User: The site on this target, the acyl-coenzyme A thioesterase THEM4 from an Elusimicrobiota bacterium, features a tyrosine near the end of an exposed strand. How does my 63-residue minibinder meet it?

Target: MVLMQDQLHDTCLLCGRKNPVGLKLEFRTQPDGSLKAEFQCKFLFEGYKGFLHGGVIASLLDSAMTNCLFSHGIAAFTAELDIKYKAPVRCGRKVVVSARIVKSYAPLHMLEASVEQDGEAAVLASAKFMESELLKR

Starting binder: SAFSLALQRFLAYLRAFRLAAREARRRGNKEVTRTFRFPIPDDGGESYTLTVRVTLDKNYPPQ

Folding the sequences together gives this model.
């Protein structure tokens, strides 16, 4: 099955399968329509020693929300992004990145995402996405 | 292309996080809002805007 991710983000730094230096995040659709992926927080991605760089965390959240929309057949720009960094994320362990659609009033879609480590939601995001035909070929 | 747009967004998030960390050091626990403009790839100069708000909890370590 050809996913919208593979059509629109094939060379994406975060989720693209054709990017040789990419993270190649593999998102899994959940029964409730949300998306999850695991990410190994390699020390290569640290900011403060031992902790995952905050910018990498923001990119994981954005990728999860973008791909959640892809899984629903929606291609959209991130127009607004709110991120709350509540606790640091440790390198050397995995995190779970999750995203879900909260409300949809096409072309506007409101999503939430989180990065969890060891059962704790360390970073939370909410976002507004706007649909664009320019992203679809 | 999707690669170019994804890279531009990544760089914007890096910048927004650095600005938030700088403000946290200056003023304690702090929220920072920034708006970025991105060209839409292969669309003749059209652009879109992204507004990013970053909040660091007071216990978040300095970057």
């Amino acid at each position: 099955m050809v996913l919208m991710q593979d059509q629109l983000h094939d060379t994406c730094l975060l989720c693209g399968r054709k990017n040789p230096v990419g993270l190649k995040l593999e998102f899994r659709t959940q029964p409730d329509g949300s998306l999850k992926a695991e990410f190994q927080c390699k020390f290569l991605f640290e900011g403060y020693k031992g902790f995952l760089h905050g910018g990498v965390i923001a990119s994981l959240l954005d990728s999860a929300m973008t791909n959640c929309l892809f899984s629903h057949g929606i291609a959209a720009f991130t127009a607004e992004l709110d991120i709350k960094y509540k606790a640091p994320v440790r390198c050397g362990r995995k995190v779970v990145v999750s995203a879900r659609i909260v409300k949809s009033y096409a072309p506007l879609h409101m999503l939430e995402a989180s990065v969890e480590q060891d059962g704790e939601a360390a970073v939370l995001a909410s976002a507004k996405f706007m649909e664009s035909e320019l992203l679809k070929r | 292309s999707a690669f170019s747009l994804a890279l531009q967004r990544f760089l914007a998030y890096l910048r927004a996080f650095r600005l938030a960390a700088r403000e946290a050091r200056r003023r304690g626990n702090k929220e920072v809002t920034r708006t970025f403009r991105f060209p839409i790839p292969d669309d003749g100069g059209e652009s879109y805007t992204l507004t990013v708000r970053v909040t660091l909890d007071k216990n978040y370590p300095p970057q």

Reply: The binder's second strand pairs with target A79 through Y85, that tyrosine, by backbone hydrogen bonds. Its helix covers the neighboring surface around target G55, S59 and D62. Every structure and binding effect here is computed, so however plausible, none is measured.

User: Should I expect Y13S/F17L/I40F to leave binding intact, or change it? Binder Y13 lies against target A58, S59 and L81 and hydrogen-bonds to D62. Binder F17 touches target G54 and Y85, and binder I40 touches target L134.

Reply: It is predicted to change greatly, for the worse. S13 loses steady contact and L17 only grazes target A58, though F40 reaches target F77 and L134. The pose shifts, and binder R9 loses its salt bridge to target D62. Removing two aromatic rings probably leaves the helix poorly seated.

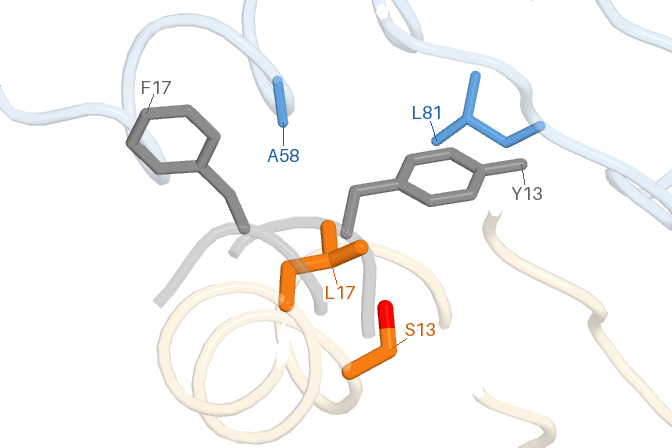
Y13S and F17L near target A58 and L81, with the old binder laid onto the new pose, old side chains gray, new ones orange and target residues blue. Each close-up shows one of several predicted models, with close polar atoms joined by dashes; the text goes by what most predictions agree on, which may be fewer bonds.

User: Should I expect R53L/T55S to boost binding? Both positions pair with the target's backbone; R53 also forms a salt bridge with target D82, and T55 touches target K84.

Reply: No, the prediction is essentially unchanged. The salt bridge goes, but the backbone bonds and contacts with D82 and K84 remain, suggesting that the pairing matters more than this charge.

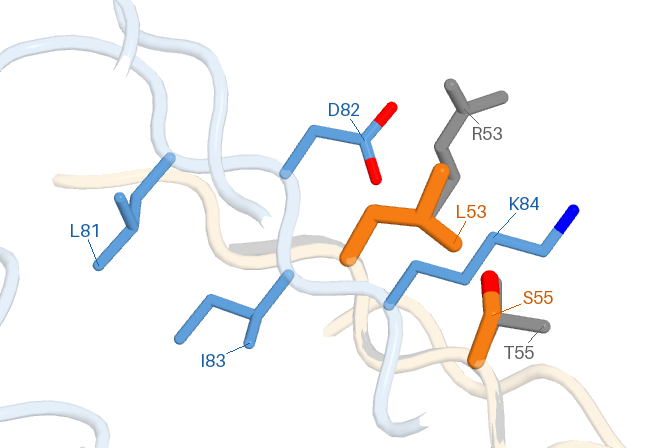
R53L and T55S beside target L81, D82, I83 and K84.

User: How would the binder fare with T51L/T55V? These threonines bond through their backbones to target A79 and L81, and I83 and Y85, respectively.

Reply: Likely on par with the starting design. The bonds persist, and L51 adds contact with target E80. Backbone pairing needs no threonine hydroxyl, which may explain the tolerance.

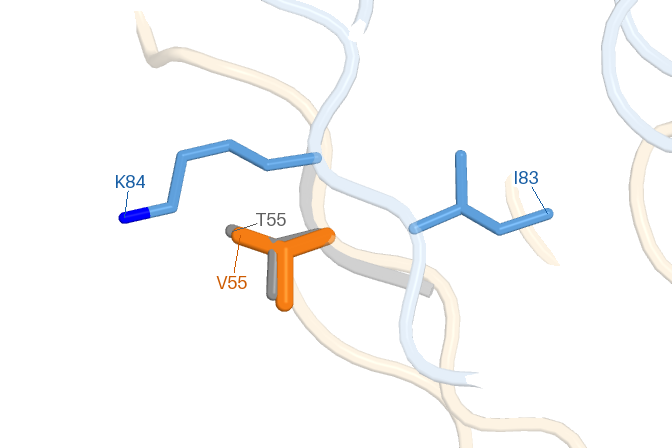
T55V beside target I83 and K84.

User: Would F3Y/R18D change binding? F3 skims target T11 and N19, while R18, on the helix, has no steady partner.

Reply: It should, for the better, by prediction. Y3 settles against T11 and N19, D18 hydrogen-bonds to target H53, and binder F17 gains target Y48 and H53. A short carboxylate may suit the histidine better than arginine does, though neither mutation is isolated. This becomes the working design.

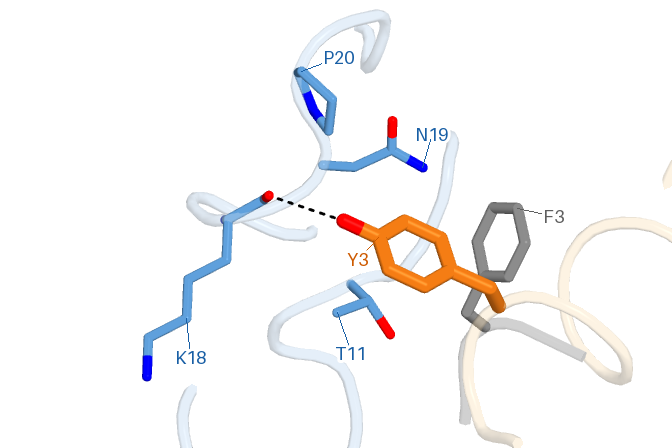
F3Y among target T11, K18, N19 and P20.

User: Should A21R/Y48L give a boost? Binder A21 grazes the target's Y48, and the binder's own Y48 rests against target F77.

Reply: No, expect no change. L48 keeps F77 and adds target L134, so an aliphatic side chain apparently serves on this hydrophobic patch. R21 still only grazes target Y48, which loses several other binder contacts.

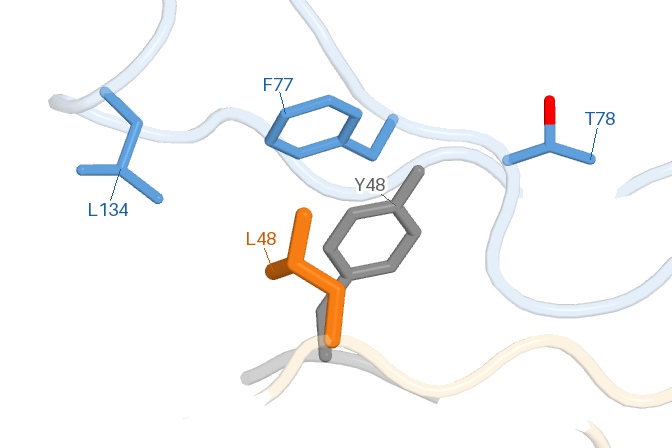
Y48L near target F77, T78 and L134.

User: How would A6E/K30R/V54I compare? A6 lightly touches target C12 and L13, K30 has no steady contact, and V54 lies against target Y85.

Reply: Likely better, and all three join the working design. E6 hydrogen-bonds to target H9 and touches C12, R30 stays uninvolved, and I54 keeps Y85. The new bond or a fuller fit against the tyrosine could be responsible.

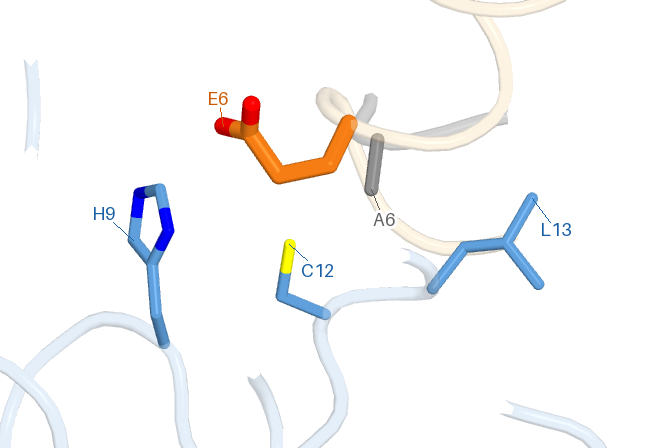
A6E near target H9, C12 and L13.

User: Does L14V/T55V leave binding intact? Binder L14 touches target H53 and G55, and T55 sits against target K84.

Reply: Yes, in the prediction. Both valines keep those contacts, so a smaller hydrophobic residue seems sufficient at binder position 14. The working design stays.

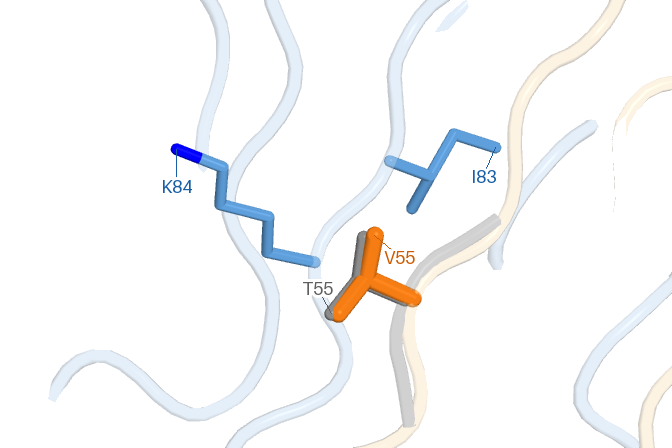
T55V next to target I83 and K84.

User: Is a boost likely from E6A/A21R/A24M? E6 bonds to target H9, A21 grazes target Y48, and A24 has no steady contact.

Reply: No, expect about the same binding. A6 keeps target C12 but loses H9, while R21 and M24 add nothing firm. The H9 bond therefore looks dispensable, although a new salt bridge from binder D57 to target K84 might compensate.

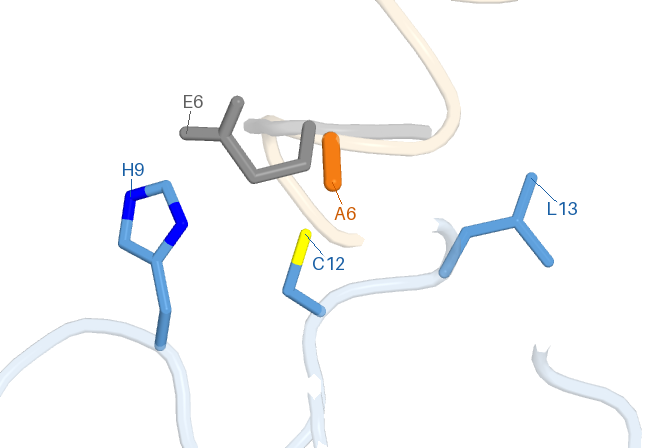
E6A near target H9, C12 and L13.

User: How would the binder fare with A21L/Y48F/D57L? A21 is just within reach of target Y48, binder Y48 meets target F77, and D57 touches target K86 while bonding to the backbone of Y85.

Reply: Likely level with the working design. L21 contacts target Y48, F48 spreads onto target S132, L134 and L135, and L57 keeps the backbone bond. Binder F17 loses target Y48, perhaps offsetting the extra contact.

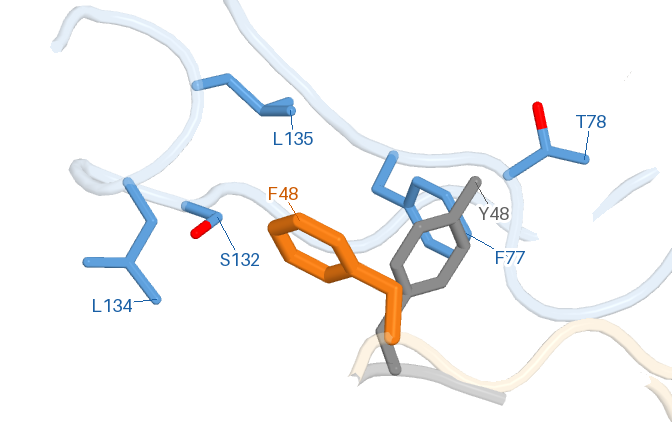
Y48F among target F77, T78, S132, L134 and L135.

User: Would Y48F/V52I/D57T change binding? Binder Y48 and D57 still meet target F77 and K86, and V52 only brushes target L81.

Reply: Binding is predicted to hold steady. F48 again reaches further, I52 fits against L81, and T57 adds hydrogen bonds to the backbone of target Y85 and K86. The contacts don't explain why these additions bring no gain.

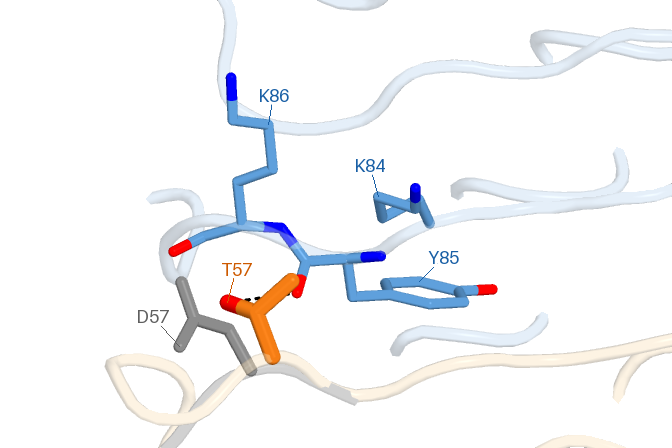
D57T beside target K84, Y85 and K86.

User: Should I expect I54M/L56N to boost binding? Both residues lie against target Y85.

Reply: No, expect a decline. M54 keeps the contact, but N56 hardly reaches the ring, and binder T55 loses target K84. A polar amide is probably a poor replacement for leucine against an aromatic face, though flexible methionine may contribute.

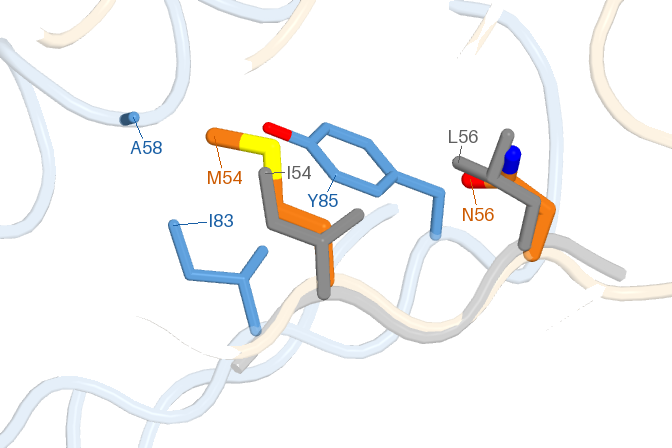
I54M and L56N near target A58, I83 and Y85.

User: How would R53M/N59H compare? R53 has its salt bridge with target D82, and binder N59 skims target K86 and P88.

Reply: Likely on par. M53 keeps the backbone bonds and still touches D82, while H59 has no steady partner. Again the salt bridge appears optional.

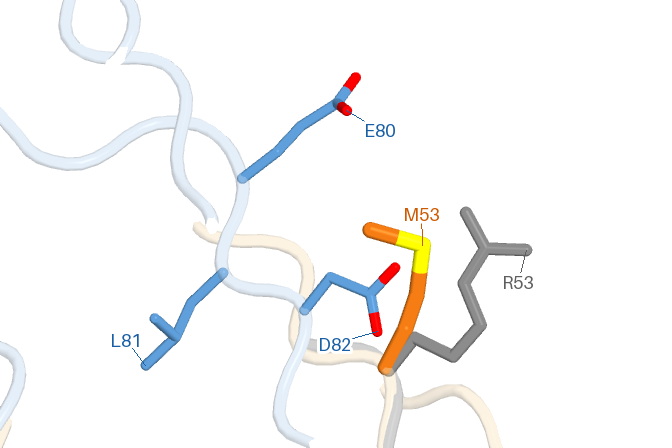
R53M beside target E80, L81 and D82.

User: Does F10L/R53V leave binding intact? F10 sits against target L13, V56 and S59, and R53 against target D82.

Reply: It does, as modelled. V53 preserves the pairing, and L10 makes only light contact with target L13, G55 and S59. This ring seems replaceable, although binder L50 gains target A79 and E80, which could mask a cost.

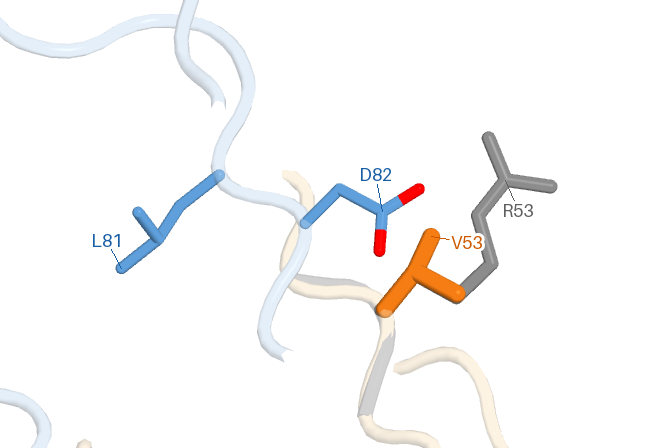
R53V beside target L81 and D82.

User: Could L50N/L56P boost binding? L50 touches target T78, and L56 touches target Y85.

Reply: No, expect a large decline. N50 keeps T78, but P56 scarcely meets Y85, and binder E31 comes close to the like-charged target D82. Proline may also distort the strand. Both variants that weaken position 56's contact fare worse, which points to that leucine, though neither changes it alone.

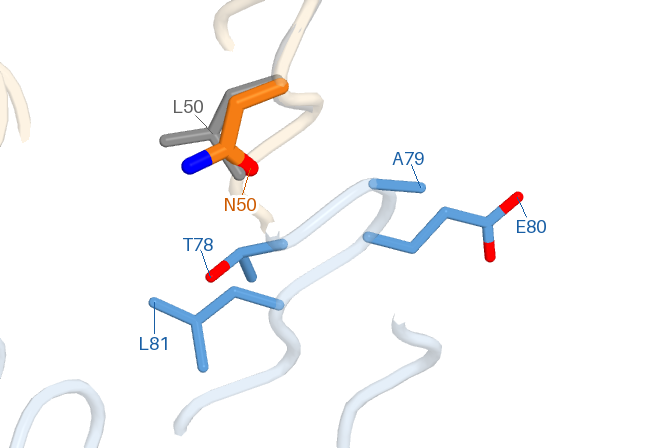
L50N near target T78, A79, E80 and L81.

User: How would the binder fare with F38L/T55E? F38, on the first strand, has no steady target contact, and T55 lies against target K84.

Reply: Likely better, so both are carried forward. E55 keeps the backbone bonds and adds a salt bridge to K84, while L38 stays off the interface. Serine and valine offered no charge here and their variants gained nothing, so the bridge is a plausible cause, though L38 could act through the fold.

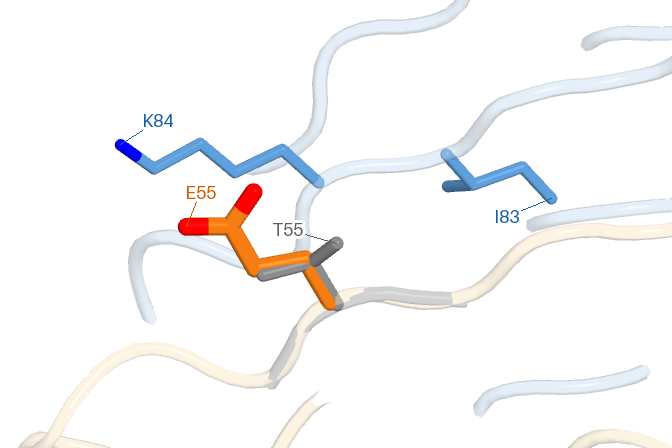
T55E beside target I83 and K84.

User: Would I40A/R53E/E55D change binding? I40 touches target F77 and L134, while R53 and E55 form salt bridges with target D82 and K84.

Reply: Yes, it is predicted to become far worse. A40 loses contact, both bridges go, and the strand slips: E53 takes over the bonds to target I83 and Y85, and D55 keeps only Y85. Since uncharged residues are tolerated at 53, repulsion from D82 is a reasonable suspect, alongside the lost hydrophobic contact and the shorter acid at 55.

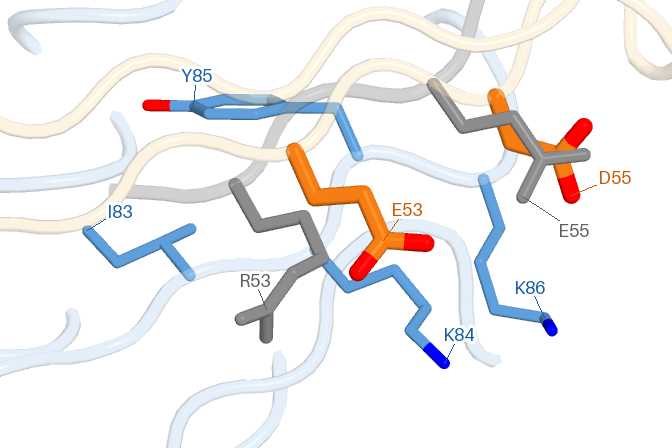
R53E and E55D near target I83, K84, Y85 and K86, with the old binder laid onto the new pose.

User: Which design is best overall?

Reply: The one carrying F3Y/A6E/R18D/K30R/F38L/V54I/T55E, which has a confident modelled interface and is predicted to bind far better than the start.

Final binder: SAYSLELQRFLAYLRAFDLAAREARRRGNREVTRTFRLPIPDDGGESYTLTVRIELDKNYPPQ

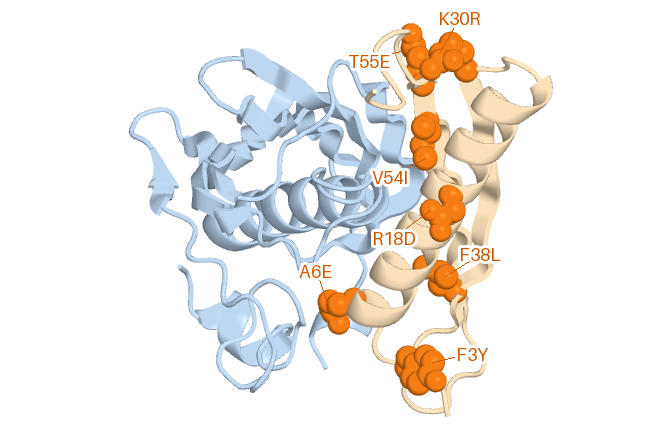
The whole final complex, with the target pale blue, the binder pale orange and side chains that differ from the start as orange spheres.

User: What does this target want from a binder?

Reply: The predictions favor a strand paired in register with target A79 through Y85, using the backbone of binder positions 51, 53, 55 and 57. Those side chains can vary, with glutamate favored at 55, opposite target K84. Hydrophobic residues at binder 54 and 56 should cover target Y85, and others at 40 and 48 should cover target F77 and L134.

On the helix, they favor aromatics at binder 13 and 17, R9 facing target D62, and aspartate at 18 facing target H53. Binder 10 and 14 accept smaller hydrophobic residues.

Judging from combined mutations, avoid shrinking binder 13 and 17 together, asparagine or proline at 56, and an acid facing target D82 combined with shorter side chains at 40 and 55.